A binder for this site on glycerate kinase from Shewanella has to cover exposed tryptophans and leucines while accommodating the acidic side chains among them. Burying hydrophobic surface generally helps, but taking water away from a carboxylate is costly unless it gains a polar partner.

Target sequence: MQYRIYILDVSPWGCGFQGEVAAQCDNGAPVWFYYQGNDQQAKQRFPINQWVTVELFGRLAKANLQTDIIEHRQSLQFPKHNCHFEASGQIVEITQTPDDTVYLLRSSFTLPFDNELGTSPISRGHWVNVTGELWATNWQT

Starting nanobody (VHH): EVQLVESGGGLVQTGDSLRLSCAASGSMSNVIFMAWFRQAPGKQRELVARVFNGGTLEYADFAKVRFTISRDTAKQTVYLQMSSLRPEDTAVYYCAVAKGRSYYWGQGTQVTVSS

Here is the predicted structure of the unmutated complex.
Amino acid sequence: MQYRIYILDVSPWGCGFQGEVAAQCDNGAPVWFYYQGNDQQAKQRFPINQWVTVELFGRLAKANLQTDIIEHRQSLQFPKHNCHFEASGQIVEITQTPDDTVYLLRSSFTLPFDNELGTSPISRGHWVNVTGELWATNWQT
Amino acid sequence: EVQLVESGGGLVQTGDSLRLSCAASGSMSNVIFMAWFRQAPGKQRELVARVFNGGTLEYADFAKVRFTISRDTAKQTVYLQMSSLRPEDTAVYYCAVAKGRSYYWGQGTQVTVSS
Repeated sequence: MQYRIYILDVSPWGCGFQGEVAAQCDNGAPVWFYYQGNDQQAKQRFPINQWVTVELFGRLAKANLQTDIIEHRQSLQFPKHNCHFEASGQIVEITQTPDDTVYLLRSSFTLPFDNELGTSPISRGHWVNVTGELWATNWQT
Repeated sequence: EVQLVESGGGLVQTGDSLRLSCAASGSMSNVIFMAWFRQAPGKQRELVARVFNGGTLEYADFAKVRFTISRDTAKQTVYLQMSSLRPEDTAVYYCAVAKGRSYYWGQGTQVTVSS
């Protein structure tokens, strides 16, 4: 799933192949994500003070059913101001591939995630709260 | 593709130390991190510590002081040194490798800390 984001900062971790990006969505909401891959390519792909299109994916994610059935929530937040996210919305697709199972969250955005740490049975149509880590994918060419 | 074998678990007393080992075999191309997770009875699996492919370490808050993750890249092995163990550390400890969008898990090793 592709997103238009405004790049605020790129912070390599010093190993040359990993780091994190601080950005904003078009509505001004903050977003943080990890990258894995060459730091110089990341700086070129995520240039500070520019809009880019990026694919994002929720890793080590855990979805739980929303307990308040009267008012369902839709949000994406980064309460720790890092790449750990909290999201809420509705599961609209579940895709099984040979390599993984991908859950698609519809919220104020659409976010694919892995539910790797999830323990609750989650089905299409369920309203969920999701925690996880946000990663850029398919960004190196 | 990746196979993981944990060892080093056991029954210990409060205040003891243990060293867990995880040996990986198979293709390690596109590895993002190697990690230790744990799962206590009735609890969800949680990250303890991880080492990213480039060497950066991350610890859960409960682990920062008492646990040390380390890696021997030549042996494709990751270690978890646990000290000052407490009853709340009782769990099955799992080794994990994140590779691409896939996760590979070991069978786990039991750590039991008696009071």

All structures and changes in binding described here are computed, not measured. Numbering runs sequentially along each chain rather than following an antibody scheme.

In the starting design, our first lead, CDR1 makes backbone hydrogen bonds to target Gln18 and Gln36. CDR2 covers target Trp13 and Trp135, CDR3 reaches target Asp100, Asp114 and Glu116, and framework Phe37 and Trp105 rest against target Leu117. Each trial is compared with the current lead, and substitutions carry forward only when they improve on it.

Trial 1 is p.Phe52Ile in CDR2; predicted target binding is diminished. The phenyl ring lies against target Trp13, Gln18 and Trp135, whereas isoleucine reaches only the first two. Binder Ile32 also switches its backbone hydrogen bond from target Gln18 to Gln36, and binder Val31 loses its own. Hydrophobicity alone seems insufficient to span both tryptophans.

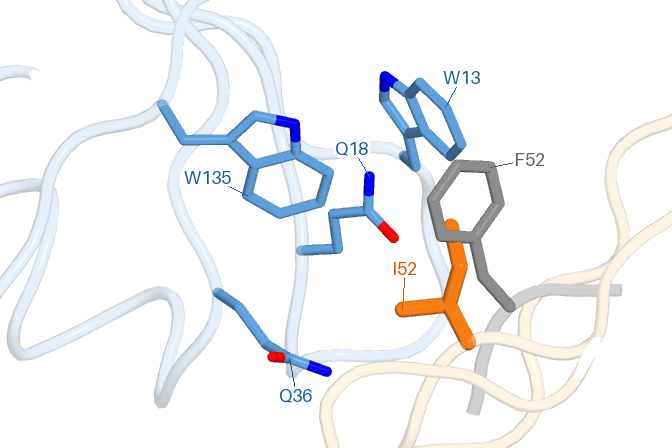
The p.Phe52Ile substitution, old side chain in gray and new in orange, with target Trp13, Gln18, Gln36 and Trp135 in blue. Dashes in these pictures mark polar contacts in a single prediction; some don't hold up in repeat predictions, and the text doesn't count them.

In trial 2, the modelled interface after p.Phe52Asn + p.Asn53Glu is much less stable. Binder Asn52 retains only target Trp13, while Glu53 turns a glancing contact with target Gln18 into packing and a backbone hydrogen bond. Lost aromatic coverage is a plausible cause, though the two effects cannot be separated.

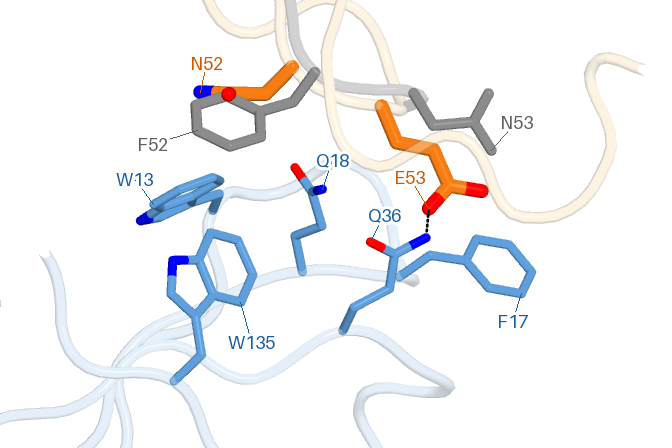
The p.Phe52Asn + p.Asn53Glu pair with target Trp13, Phe17, Gln18, Gln36 and Trp135.

With p.Gly54Asp introduced into CDR2 in trial 3, predicted affinity falls. Glycine only grazes target Cys15 and Gln18, and aspartate packs against both. Elsewhere, however, the binder loses the Ile32 hydrogen bond to target Gln18, the Phe33 contact with target Leu60 and the Arg101 salt bridge to target Asp100. A local gain apparently disturbs the wider fit.

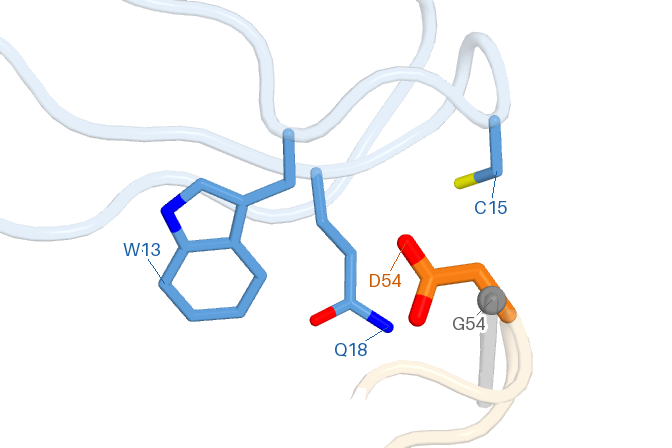
The p.Gly54Asp substitution beside target Trp13, Cys15 and Gln18.

Were the binder to take on p.Phe33Ala, as in trial 4, the expected result would be a large loss of binding. This CDR1 ring sits against target Leu60, which a methyl group probably cannot cover. The variant cannot be placed reliably on the target, so its contacts are unknown.

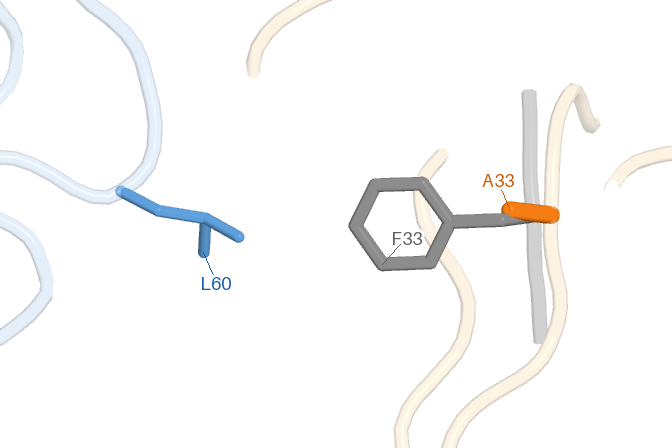
The p.Phe33Ala variant laid onto the earlier design's pose, with target Leu60.

Trial 5 is p.Arg50Glu in CDR2; computed binding is diminished. A salt bridge with target Glu133 gives way to two neighbouring negative charges, and binder Ile32 stops packing against target Gln36. New CDR2 contacts with target Tyr34 and Gln18 do not appear to offset the likely repulsion.

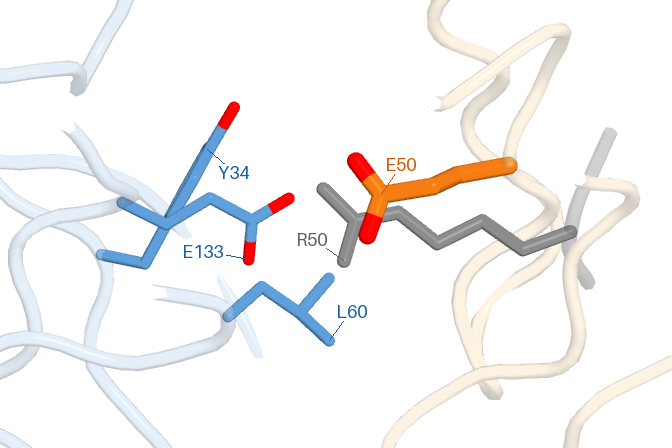
The p.Arg50Glu substitution with target Tyr34, Leu60 and Glu133.

In trial 6, the interface after p.Arg50Met + p.Glu58Thr is predicted to be far less stable. In the lead, both CDR2 residues lie near target Glu133, the arginine attracting it and the glutamate presumably repelling it. Neutralizing both may sacrifice more than it relieves, but there is no dependable pose to check.

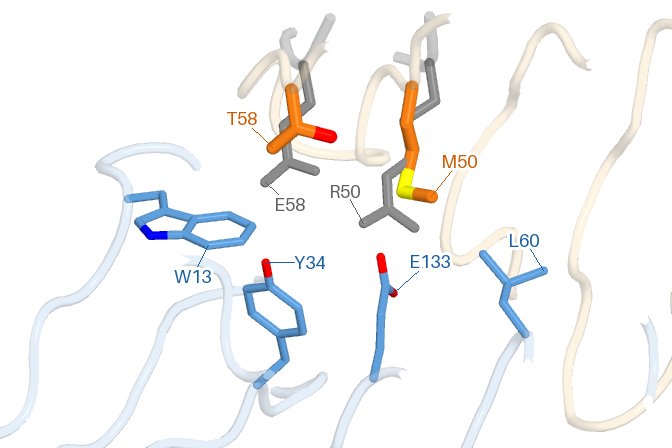
The p.Arg50Met + p.Glu58Thr pair with target Trp13, Tyr34, Leu60 and Glu133.

With p.Tyr103His introduced into CDR3 in trial 7, predicted affinity holds about steady. Tyrosine contacts target Leu60, Asp114 and Glu116, hydrogen bonding to Asp114. Histidine keeps Leu60 and Glu116 but bonds to target Arg59 instead, while binder Val31 loses its bond to target Gln36. The trade looks roughly even, and the starting design remains the current lead.

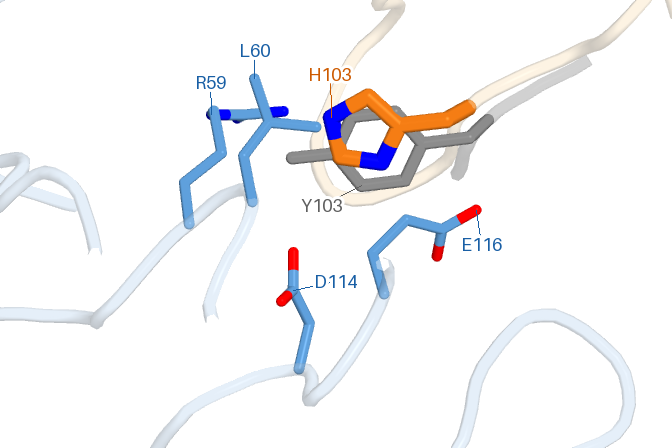
The p.Tyr103His substitution among target Arg59, Leu60, Asp114 and Glu116.

Taking on p.Gly54Leu + p.Arg101Ser in trial 8 would bring a large predicted loss of binding. The lead's CDR3 Arg101 lies against target Phe57 and pairs with target Asp100, a salt bridge that serine cannot make. Leucine meanwhile adds bulk near target Cys15 and Gln18. Either could be responsible, and the modelled placement is too uncertain to tell.

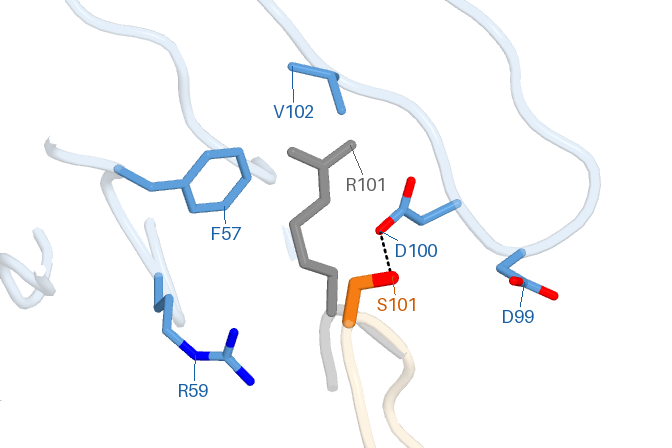
The p.Arg101Ser substitution with target Phe57, Arg59, Asp99, Asp100 and Val102.

Trial 9 is p.Ala98Ile + p.Ser102Arg, both in CDR3; predicted binding is enhanced. The contacts do not explain why: binder position 98 has no consistent target partner before or after, and position 102 only brushes target Asp99 in both. Extra positive charge near an acidic loop might help, as might a better supported CDR3. Both substitutions enter the current lead.

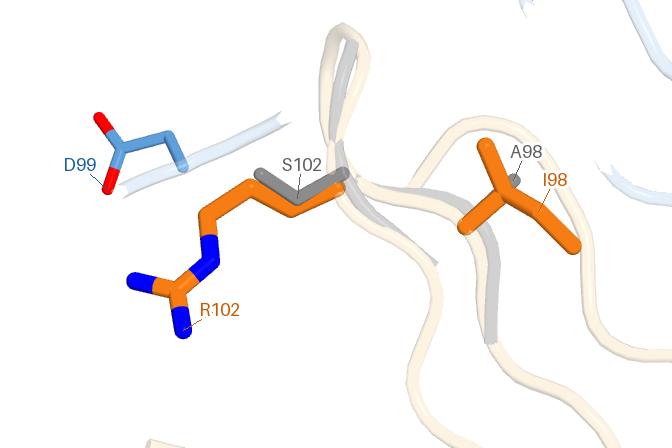
The p.Ala98Ile + p.Ser102Arg pair with target Asp99.

In trial 10, the modelled interface after p.Gly54Asp + p.Tyr103Leu is much less stable. Binder Asp54 again settles against target Cys15 and Gln18. In this lead, Tyr103 hydrogen bonds to target Asp114 and the target Leu60 backbone, whereas leucine retains only packing with target Glu116. Binder Ile98 now reaches Leu60, but binder Trp105 loses its hydrogen bond to Glu116. Since Asp54 is unfavorable alone, leucine cannot simply take the blame.

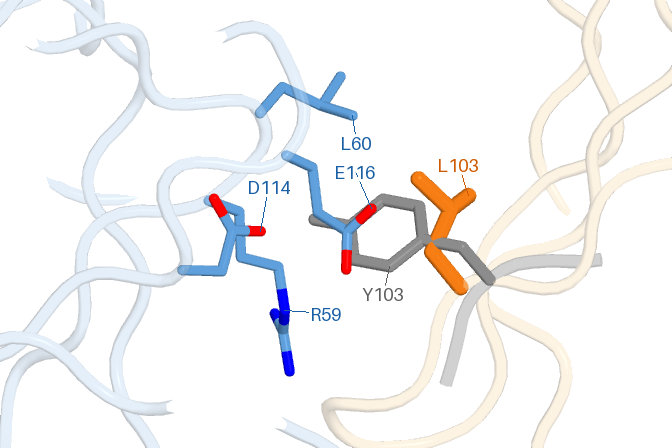
The p.Tyr103Leu substitution with target Arg59, Leu60, Asp114 and Glu116.

With p.Arg50Tyr + p.Arg102Lys introduced in trial 11, computed affinity falls sharply. No convincing bound arrangement emerges. Lysine preserves the charge near target Asp99, while tyrosine cannot form the salt bridge to target Glu133. That makes binder position 50 the likelier cause, consistent with its earlier replacements.

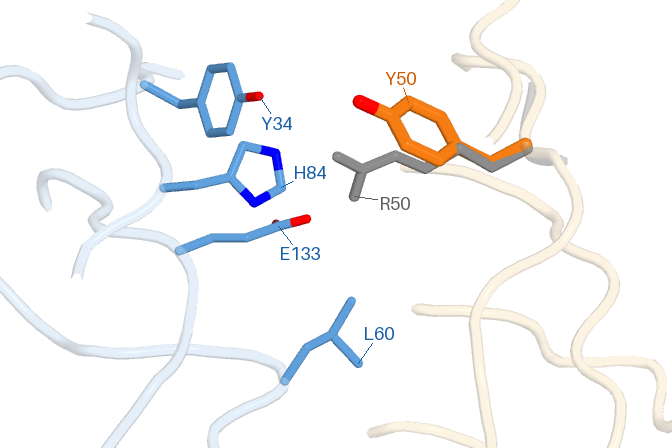
The p.Arg50Tyr substitution laid onto the earlier design's pose, with target Tyr34, Leu60, His84 and Glu133.

Were the binder to adopt p.Tyr103Asp, as in trial 12, a large loss of binding would be expected. A carboxylate replaces a ring that lies against target Leu60, Asp114 and Glu116. Repulsion from the two acids is a reasonable inference, although the variant has no trustworthy pose.

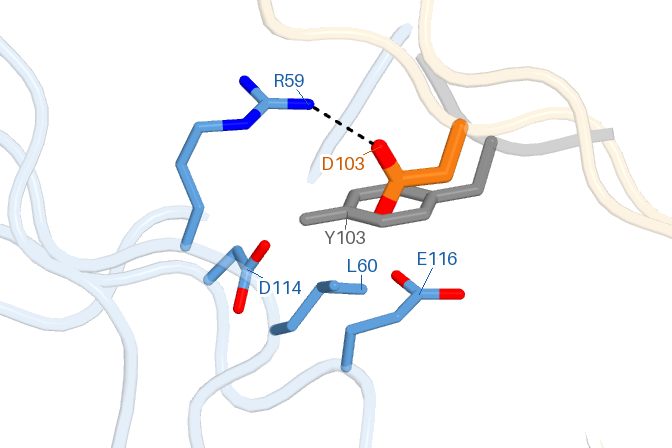
The p.Tyr103Asp substitution beside target Arg59, Leu60, Asp114 and Glu116.

Trial 13 is p.Gly100Arg + p.Tyr103Leu in CDR3; predicted binding is greatly diminished. Binder position 100 keeps its backbone hydrogen bond to target Arg59, though it now brings a like charge. Leucine touches target Leu60 and Glu116 without tyrosine's hydrogen bonds. As in trial 10, binder Trp105 loses its bond to Glu116, suggesting that leucine disturbs this neighbour, although neither trial isolates it.

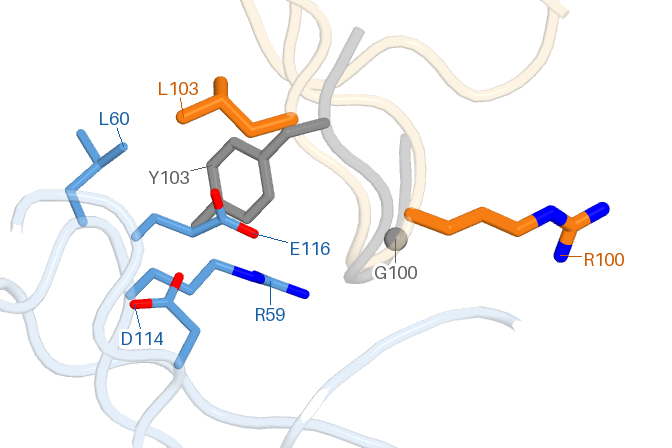
The p.Gly100Arg + p.Tyr103Leu pair with target Arg59, Leu60, Asp114 and Glu116.

In trial 14, the computed interface after p.Phe52Arg + p.Arg102Ser is far less stable. A charged chain replaces the ring spanning target Trp13 and Trp135, and the arginine near target Asp99 reverts to serine. Both could hurt, but the new contacts cannot be assigned with confidence.

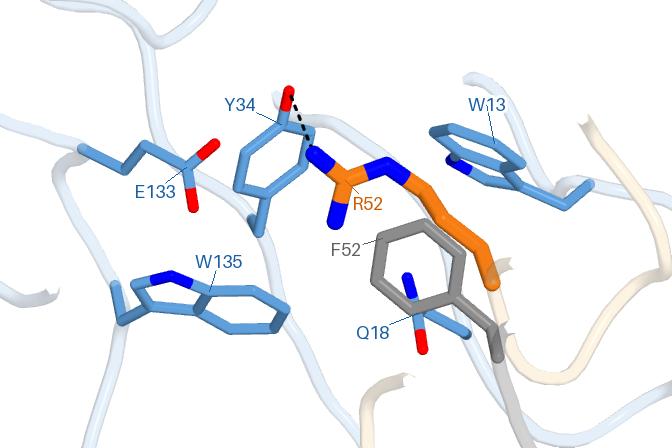
The p.Phe52Arg substitution with target Trp13, Gln18, Tyr34, Glu133 and Trp135.

With p.Tyr103Ala introduced in trial 15, predicted affinity rises. Alanine gives up target Leu60 and Asp114 but stays against target Glu116 and adds a backbone hydrogen bond to it. Binder Ile32, Ile98 and Arg101 gain packing with target Arg59, Leu60 and Val102 respectively, while binder Gln44 loses packing with target Lys62. Removing the ring may let the surrounding residues seat more closely. Ala103 joins the current lead.

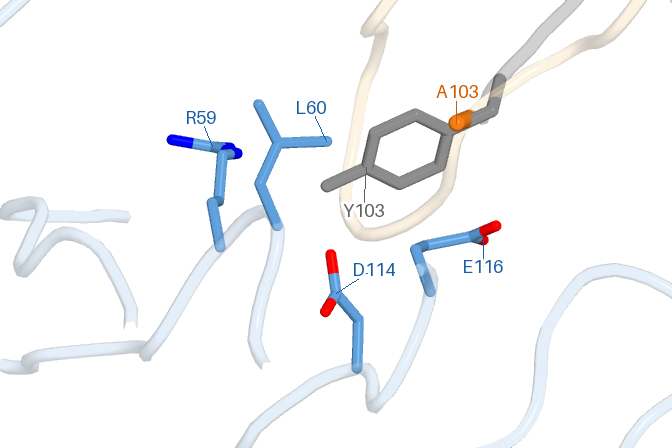
The p.Tyr103Ala substitution among target Arg59, Leu60, Asp114 and Glu116.

Taking on p.Ile98Leu in trial 16 would cause a large predicted loss of binding. Isoleucine rests on target Leu60, whereas leucine merely skims target Arg59. Binder Ile32 loses its bond to target Gln18 and its packing with Arg59, and binder Arg101 loses packing with target Asp100, though binder Gln44 regains it with target Lys62. The two side chains are isomers, so branching probably matters here. Ile98 stays.

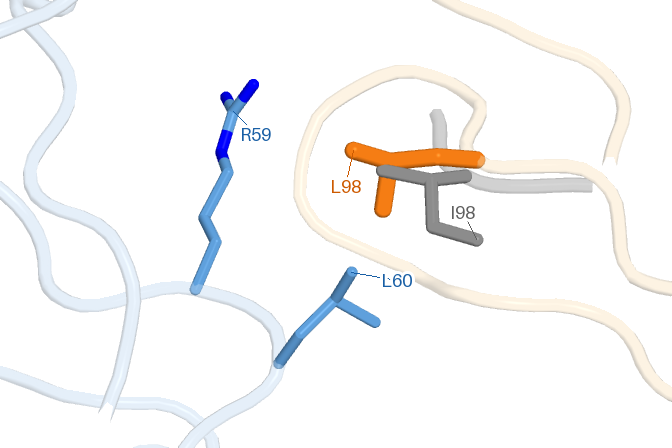
The p.Ile98Leu substitution with target Arg59 and Leu60.

The best design overall is therefore p.Ala98Ile + p.Ser102Arg + p.Tyr103Ala. It is predicted to bind far better than the start, with a confidently modelled interface.

Final sequence: EVQLVESGGGLVQTGDSLRLSCAASGSMSNVIFMAWFRQAPGKQRELVARVFNGGTLEYADFAKVRFTISRDTAKQTVYLQMSSLRPEDTAVYYCAVIKGRRAYWGQGTQVTVSS

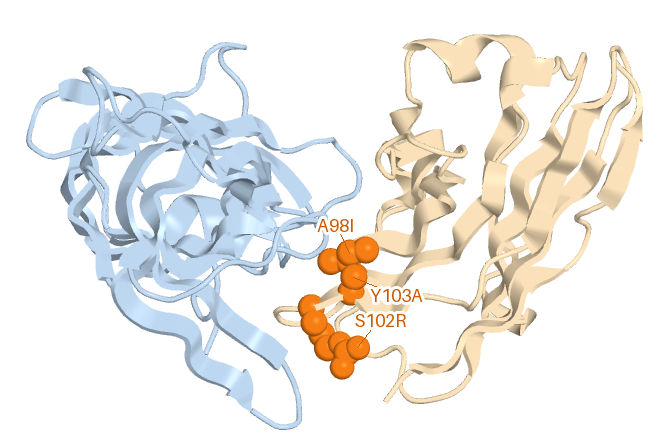
The whole final complex, target in pale blue and binder in pale orange, with the side chains that differ from the start as orange spheres.

For this target, the predictions favor well fitted hydrophobic cover. Binder Phe52 supplies an aromatic ring across target Trp13 and Trp135, while binder Phe33, Phe37 and β-branched Ile98 gather around target Leu60. They also favor arginines facing the acids: binder Arg50 and Arg101 form salt bridges with target Glu133 and Asp100, and binder Arg102 bonds to the target Asp99 backbone in the final model. Of those three arginines, only Arg50 is tested alone.

At binder position 103, alanine does best alongside Ile98, sharing target Glu116 with binder Trp105. The CDR1 backbone bonds to target Gln18 and Gln36 also look worth preserving. The predictions argue against acids at binder positions 50, 54 and 103, against giving up the rings at 33 and 52, and against treating leucine as interchangeable with isoleucine at 98.